# Dressing a Helix and a Strand: A Nanobody on a Bacterial Regulator

Our target was a sensory transduction regulator from the bacterium Cellulomonas marina; the chain shown may be only one domain of it. The binder was a nanobody, a single antibody domain that makes contact mostly through three loops, CDR1, CDR2 and CDR3. Every structure and every ranking in this talk was computed, and none of it was measured.

Target sequence: MARISTVSAEDVARSSDAVARSFVEESPAGWVSAELVYLELGKTGEMRAFTTGPDGRTVRVKMPMSTVDAFDSLRAAMFRPGEGAWFTATCRISAERRVSFNFDFDSEPAFSSEISLGHVLEEMQTYPRDDAHTPVWLADRLVAAREWEQRV

Starting binder sequence: QVQLVESGGGLVQPGGSLRLSCAASGFTYDIFVMGWYRQAPGKQRELVARFFSGGSTEYADSVKGRFTISGDNAKNTVYLQMNSLKPEDTAVYYCNAHESNWDGNPSLTIYWGQGTQVTVSS

Predicted complex (target, then binder):
Amino acid sequence: MARISTVSAEDVARSSDAVARSFVEESPAGWVSAELVYLELGKTGEMRAFTTGPDGRTVRVKMPMSTVDAFDSLRAAMFRPGEGAWFTATCRISAERRVSFNFDFDSEPAFSSEISLGHVLEEMQTYPRDDAHTPVWLADRLVAAREWEQRV
Amino acid sequence: QVQLVESGGGLVQPGGSLRLSCAASGFTYDIFVMGWYRQAPGKQRELVARFFSGGSTEYADSVKGRFTISGDNAKNTVYLQMNSLKPEDTAVYYCNAHESNWDGNPSLTIYWGQGTQVTVSS
């Protein structure tokens, strides 16, 4: 539990509640479960939302902007100096009594389009990481991004 | 499995008091915050109060000075003392708890109770 004791528990609680609550309140009704995926790197993000009905059918739905804002706040709340912020969060909601989140701090986020090198630089400016917490894919992208920056 | 057991709801006259309790059990990792929300018919669920394991608290403006949340981290139990109750406080009150795990894959789980009815009417 050492890591959670070094971040703002108030901000994490507020933001995680807001993700679930905003989606339940602002998404179309009639589903029994949902899966939300939020990716961010620098100033670019990608969001995917899926709901499953009582008949087991899963459909893609639009993530409400309030839910996107709540994910962004949660990311900021979970930033740890020198260790960065997560790149991908997955939230699973049952309508009943359980909301679960998984956070990936290390794997390259699975954006549907190629990531701009400028966004890689933005990420390190906003949520810096020590070398020890910089995964290889990110370190490689930073080298390329700094070379790109020198030509501009 | 994880259970949140709520108690203390009921019918009370305006100006009266009630004390709600919520005990969390069956979790694997530490609970870092427990809280109370309420939902009146036709309204959205709203925050009432939170109790953090570090001892800090948070209240909705509508209940400040009337409600007091307290907790026992060792028992993973939270209490809501509700004084000077008004008809507007009538709602189903839900307990929630946040469990976090930073060992291996970071995760956060929010659990909700089934709710307890509070009715304030003459």

Numbering simply runs along each chain. The site had two main parts. One was a helical face of the target, with small and greasy residues (A9, V12, A13) set among charged ones (E10, R14, D17). The other was a strand, R97 to D104, with the flexible start of the chain and R80 nearby.

In the starting model, binder F32 and F52 sat on the helix. Binder R50 formed a salt bridge with target D17, and binder E58 formed one with target R14. CDR3 ran beside the target strand, where P106, L108 and I110 made backbone hydrogen bonds to F103, F101 and V99. Each round changed one or more binder residues in the reference, meaning the best design so far.

## Round 1: P106→H and S107→E

The starting design was the first reference. Both mutations fell in CDR3, alongside the target strand. P106 packed on target F105 and shared a backbone hydrogen bond with F103, while S107 only grazed F101, N102 and F103.

The pair ranked level with the reference, which stayed in place. H106 kept the backbone bond, packed on F103 and F105, and added a hydrogen bond to target R3. E107 still made only glancing contact. Perhaps the new bond added little because the strand pairing was already there.

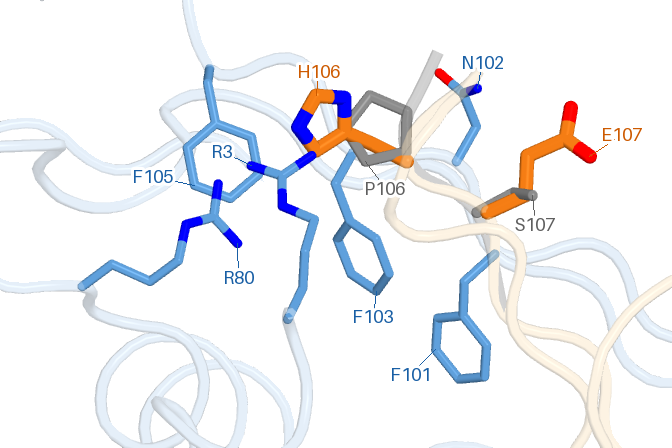
Close-up of P106→H and S107→E near target R3, R80, F101, N102, F103 and F105, with the old side chains gray, the new ones orange and the target's residues blue. These views use one predicted model apiece and draw its polar contacts as dashes; the text follows the consensus of the predictions, so the two can differ.

## Round 2: F32→W, R50→N and S100→D

Still working from the starting design, this round touched all three loops. F32 packed on target A9 and V12. R50 held its salt bridge with D17, though it also sat near the like-charged R14. S100 lightly brushed I4.

The triple mutant ranked far lower, and the reference held. W32 covered A9, V12 and A13, and D100 packed on I4, but N50 had only faint contact with A13. Losing the salt bridge to D17 is a plausible cause, since asparagine carries no charge, but the three changes can't be separated.

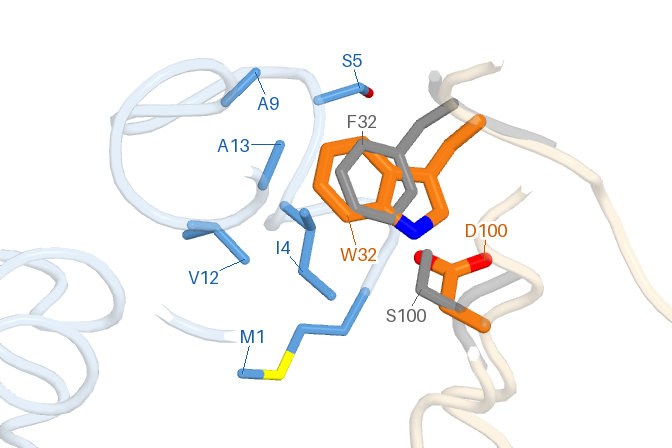
Close-up of F32→W and S100→D near target M1, I4, S5, A9, V12 and A13.

## Round 3: F52→Y and S100→T

The starting design was the parent again. F52, in CDR2, lay against target A9, E10 and A13. S100, in CDR3, touched I4 only lightly.

This pair ranked lower and was dropped. The binder shifted in the model, and neither Y52 nor T100 kept a steady contact with the target. Tyrosine is phenylalanine plus a hydroxyl, and the contacts don't show why the pose moved or which mutation moved it.

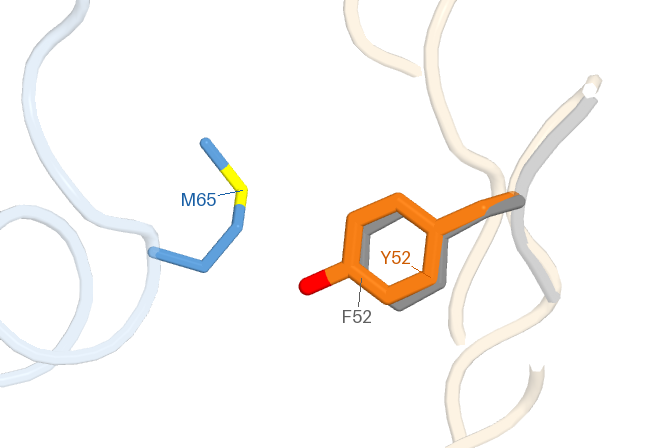
Close-up of F52→Y near target M65, with the old binder laid onto the new pose.

## Round 4: I110→Q and Y111→Q

Next came two neighbors near the end of CDR3, again in the starting design. I110 packed on target S16 and V99 and shared a backbone hydrogen bond with V99. Y111 made slight contact with R97 and R98.

The double mutant ranked lower, leaving the reference unchanged. Q110 kept the backbone bond and its packing on V99, and its side chain gained hydrogen bonds to S16. Elsewhere, binder H98 lost its hydrogen bond to D17 and W112 lost its backbone bond with R97. One inference is that a polar side chain pays a price beside greasy V99, though Y111→Q may have contributed.

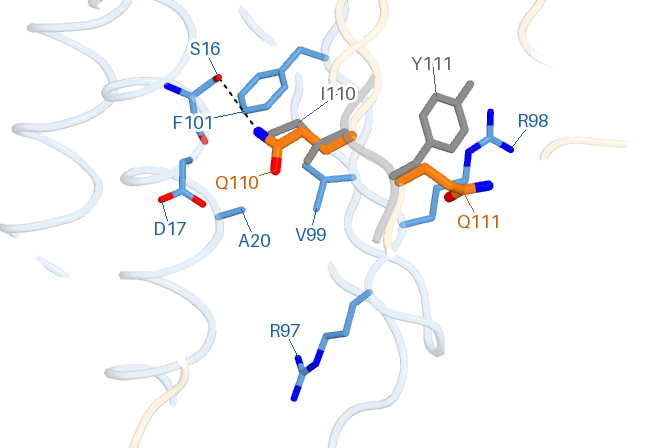
Close-up of I110→Q and Y111→Q near target S16, D17, A20, R97, R98, V99 and F101.

## Round 5: F32→L and L108→N

The starting design served once more. F32 packed on A9 and V12 of the target helix. L108, in CDR3, packed on strand residue F101 and paired with it through the backbone.

The result ranked far lower, so neither mutation was kept. L32 held A9 but let go of V12. N108 kept both contacts with F101 and gained a hydrogen bond to S16. Binder F52 lost A13, and H98 lost its bond to D17. Leucine has no aromatic ring to spread over the helix, which may have hurt, but N108 could be equally to blame.

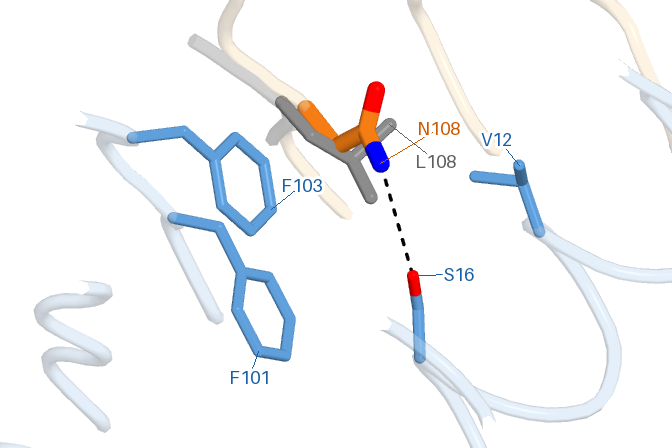
Close-up of L108→N near target V12, S16, F101 and F103.

## Round 6: H98→F

One CDR3 residue changed in the starting design. H98 packed on target A13 and made a hydrogen bond to D17.

The mutant ranked higher and became the new reference. F98 still packed on A13 but gave up the bond to D17. Binder Y37 now packed on D17, and L108 packed on S16. Phenylalanine is greasier than histidine, and that probably suits a seat against an alanine, even at the cost of a hydrogen bond.

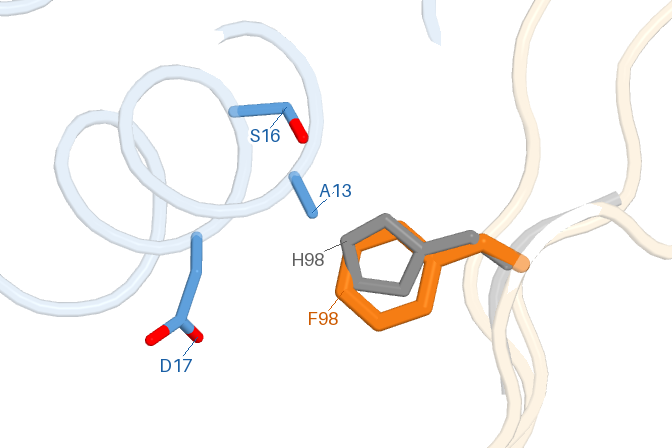
Close-up of H98→F near target A13, S16 and D17.

## Round 7: F52→Y

With F98 now in the reference, F52→Y was tried alone. F52 still lay against target A9, E10 and A13.

It ranked far lower, and the reference stayed put. The model placed the binder differently, with Y52 packed on target M65, away from its former neighbors. The contacts show that the intended helix seat was lost, but not why one hydroxyl would cause that.

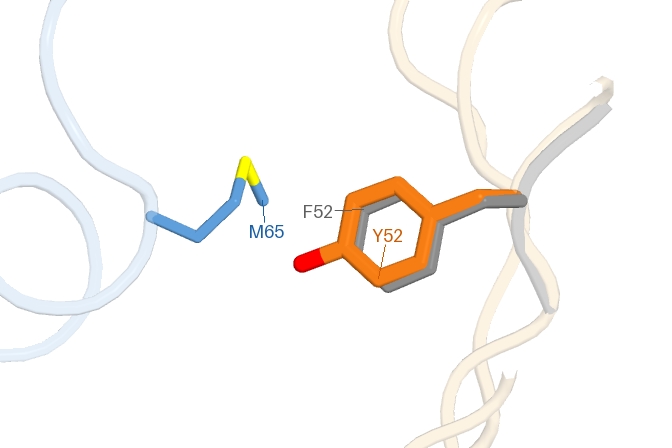
Close-up of F52→Y near target M65, with the old binder laid onto the new pose.

## Round 8: F52→K, F98→I and W102→R

Three residues changed in the F98 reference. F52 covered A9, E10 and A13; F98 packed on A13; W102, in CDR3, packed on target M78.

This version ranked far lower and was set aside. The model gave no placement that could be trusted, so there are no new contacts to interpret. Swapping two aromatic residues for positively charged ones removes a good deal of greasy surface, a likely contributor, but the share of each mutation is unknown.

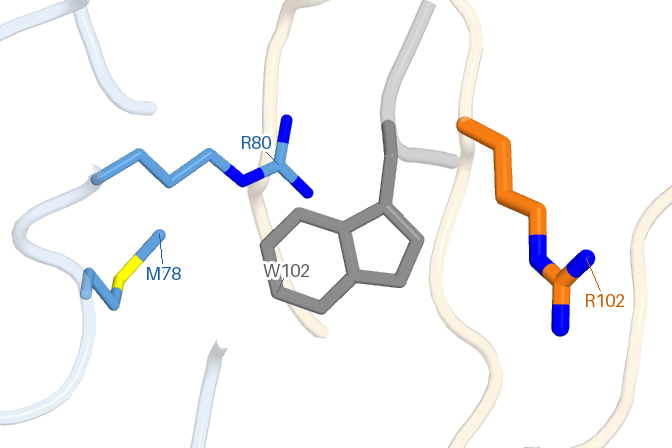
Close-up of W102→R near target M78 and R80, with the variant laid onto the earlier design's pose.

## Round 9: F32→S and S56→A

The F98 design remained the reference. F32 packed on A9 and V12, and S56, in CDR2, made a hydrogen bond to target E10.

The pair ranked far lower and went no further. S32 made no steady contact, and A56 only skimmed E10, its hydrogen bond gone. Binder F52 also lost A13, and L108 lost S16. Serine is too small and polar to replace an aromatic ring on a greasy patch, which is the likelier reason, though S56→A was not tested separately.

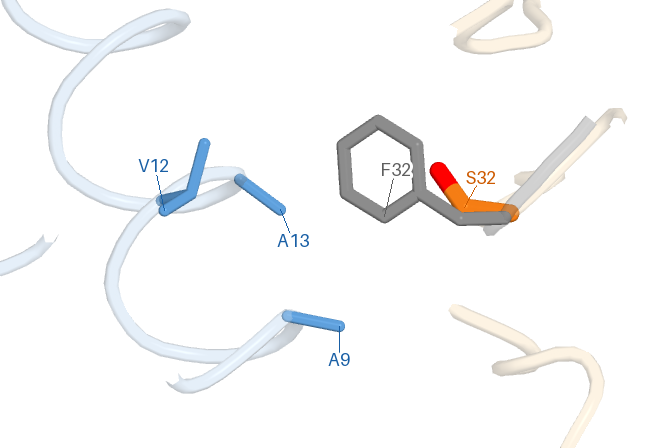
Close-up of F32→S near target A9, V12 and A13.

## Round 10: I31→V

This was a trim of one carbon in CDR1 of the F98 reference. I31 had no steady contact with the target.

The ranking was essentially unchanged, and the reference was kept. V31 made no steady contact either. A small change between two greasy side chains away from the interface would be expected to matter little.

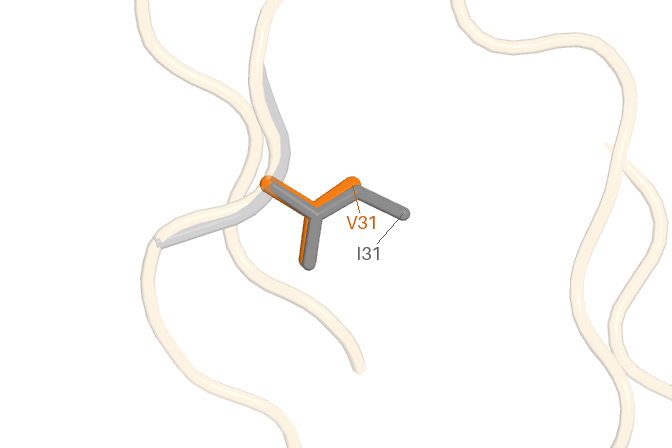
Close-up of I31→V, with no target residue close enough to be drawn.

## Round 11: I110→D

I110 came up again, this time alone and in the F98 reference. It packed on target V99 and paired with it through the backbone.

The mutant ranked far lower, so isoleucine stayed. D110 kept the backbone pairing and the packing, and its side chain added a hydrogen bond to the backbone of V99. Meanwhile F98 lost A13, L108 lost S16, and Y37 no longer packed on D17. A charged group beside a valine is probably a poor trade for isoleucine, even with an extra hydrogen bond.

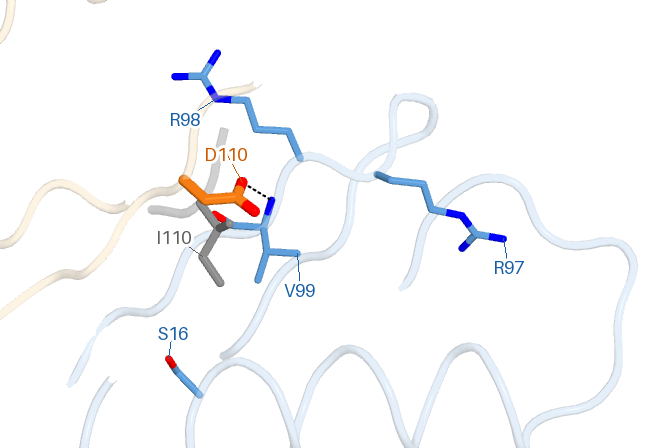
Close-up of I110→D near target S16, R97, R98 and V99.

## Round 12: D30→P, F32→Y and F52→Y

The parent was still the F98 design. D30 touched nothing steadily, F32 packed on A9 and V12, and F52 lay on A9, E10 and A13.

Together these ranked far lower and were discarded. P30 made no contact, and Y52 this time kept all three of its predecessor's. Y32 held A9 but lost V12, and L108 lost S16. The added polar hydroxyl at position 32 may sit badly near valine, but this round alone couldn't settle it.

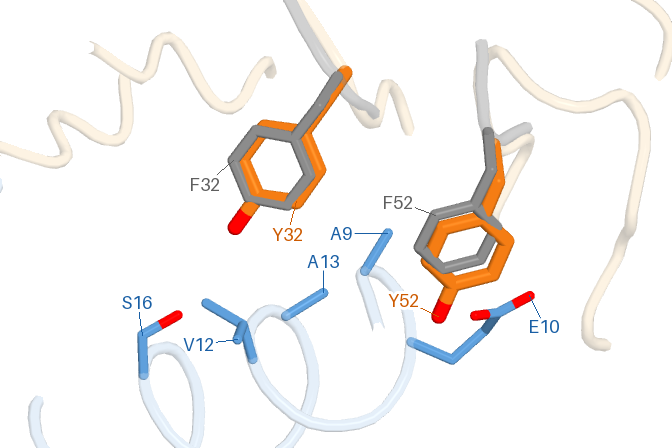
Close-up of F32→Y and F52→Y near target A9, E10, V12, A13 and S16.

## Round 13: F32→Y

Here the CDR1 tyrosine was tested by itself in the F98 reference, again replacing a ring that packed on A9 and V12.

It ranked far lower, and F32 was retained. As before, Y32 kept A9 and lost V12, and L108 lost S16. So this mutation was enough to cause a large drop without any partner, in keeping with a greasy pocket that disfavors a hydroxyl.

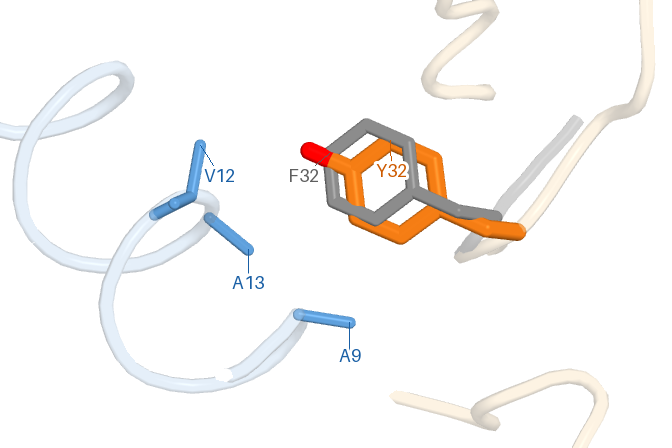
Close-up of F32→Y near target A9, V12 and A13.

## Round 14: S56→D, F98→L and W102→F

In the F98 reference, S56 made its hydrogen bond to E10, F98 packed on A13, and W102 packed on M78.

The triple mutant ranked far lower and was not adopted. D56 put a negative charge near the negative E10. L98 still packed on A13, but F102 had no steady contact. The like charges and the smaller ring at 102 both look unfavorable, and nothing here separates them.

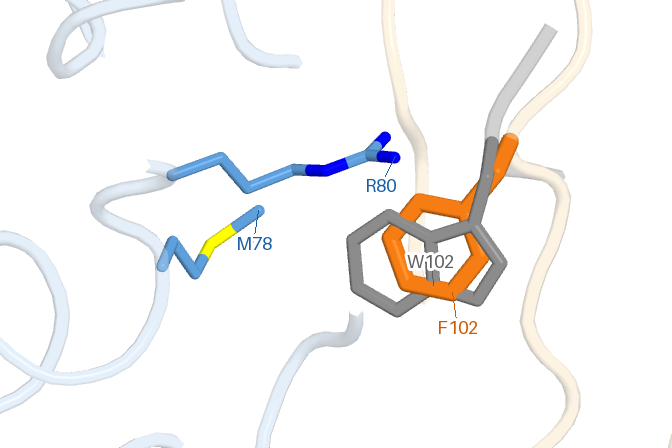
Close-up of W102→F near target M78 and R80.

## Round 15: D30→G, F52→Y and D103→R

The F98 design was the parent once more. D30 and D103 had no steady contact with the target, while F52 packed on A9, E10 and A13.

This set ranked higher, and all three mutations entered the reference. G30 and R103 stayed clear of the target. Y52 kept F52's contacts, and F98 now also packed on D17. The contacts don't explain the gain, nor why Y52 was accepted in this company after its poor showing alone.

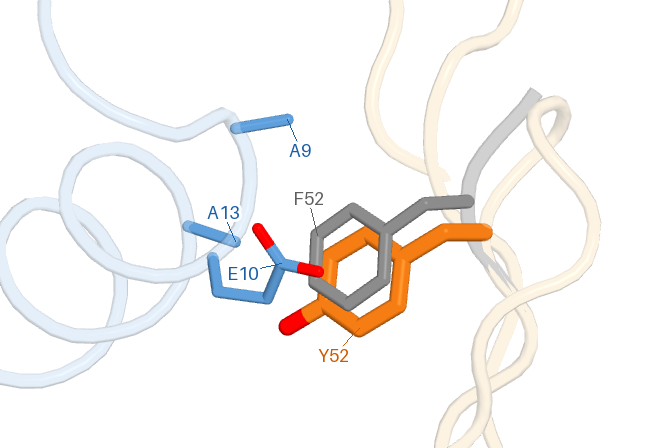
Close-up of F52→Y near target A9, E10 and A13.

## Round 16: V33→A and S100→A

The new reference carried G30, Y52, F98 and R103. In it, V33 made faint contact with target A13, and S100 made none that lasted.

The pair ranked higher and was carried forward. Neither alanine touched the target steadily. Binder R50, however, now packed on A13 and was no longer close to like-charged R14, while N105 gained a hydrogen bond to D104. W102 lost M78. The smaller A33 may have given R50 room, though S100→A could also have helped.

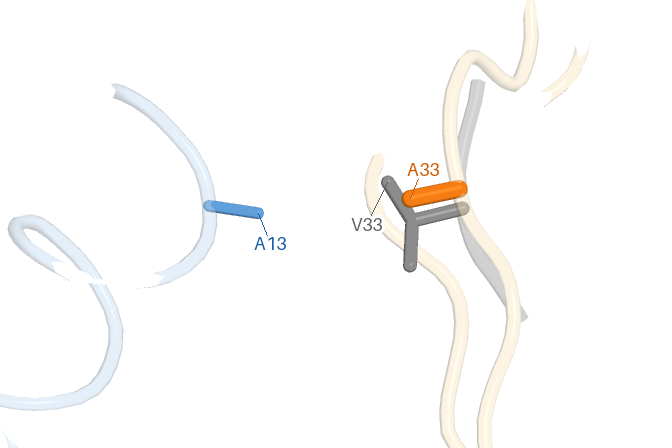
Close-up of V33→A near target A13.

## Round 17: L108→Y

This mutation was made in the reference with A33 and A100. L108 packed on target S16 and F101 and paired with F101 through the backbone.

It ranked far lower, and leucine stayed. Y108 kept the backbone pairing and packed on V12, M78, F101 and F103, but lost S16. More neighbors did not mean a higher rank; the larger, more polar side chain may simply fit this seat poorly.

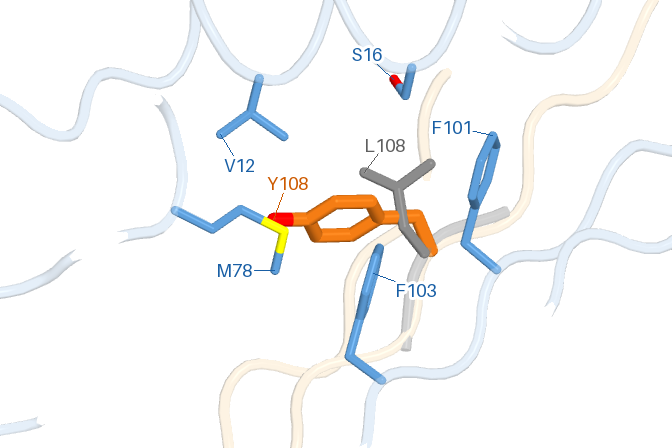
Close-up of L108→Y near target V12, S16, M78, F101 and F103.

## The final design

The best design overall was the one from round 16, with D30→G, V33→A, F52→Y, H98→F, S100→A and D103→R. It ranked far higher than the start, and its interface was predicted with confidence.

Final binder sequence: QVQLVESGGGLVQPGGSLRLSCAASGFTYGIFAMGWYRQAPGKQRELVARFYSGGSTEYADSVKGRFTISGDNAKNTVYLQMNSLKPEDTAVYYCNAFEANWRGNPSLTIYWGQGTQVTVSS

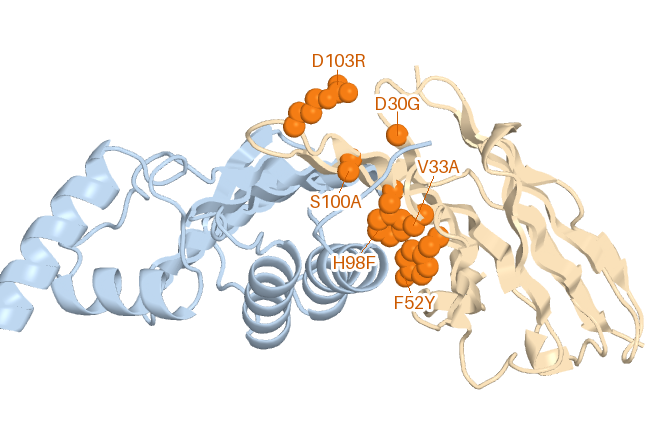
The whole final complex, with the target pale blue, the binder pale orange and the side chains that differ from the start shown as orange spheres.

## What this target wants from a binder

On the helix, the predictions favor a purely greasy aromatic ring at binder position 32, against A9, V12 and A13. Tyrosine alone cost a great deal there, and tryptophan, leucine and serine all fell in combinations. Position 98 wants phenylalanine against A13; it beat histidine directly, while isoleucine and leucine were tried only alongside other changes.

Position 52 also favors an aromatic ring, but tyrosine there depended on its context: it failed alone and succeeded with G30 and R103. Retest it whenever the surroundings change.

Around that greasy patch, charges should be matched. The final model keeps R50 with D17 and E58 with R14. R50→N fell in a mixed set, and E58 was never varied. A small polar serine at 56 suits E10, whereas an acid there risks repulsion, though that too was seen only in company.

Along the strand, keep the backbone pairing of 106, 108 and 110, but don't rely on it alone, because several low-ranked variants retained it. Leucine is favored at 108 and isoleucine at 110. Tyrosine at 108 and aspartate at 110 each fell far on their own. Tryptophan is the safer choice at 102, with arginine and phenylalanine tested only in mixed sets.

The broadest caution concerns counting contacts. Extra hydrogen bonds or neighbors did not rescue a side chain of the wrong size or polarity, and some helpful sets included residues that never touched the target.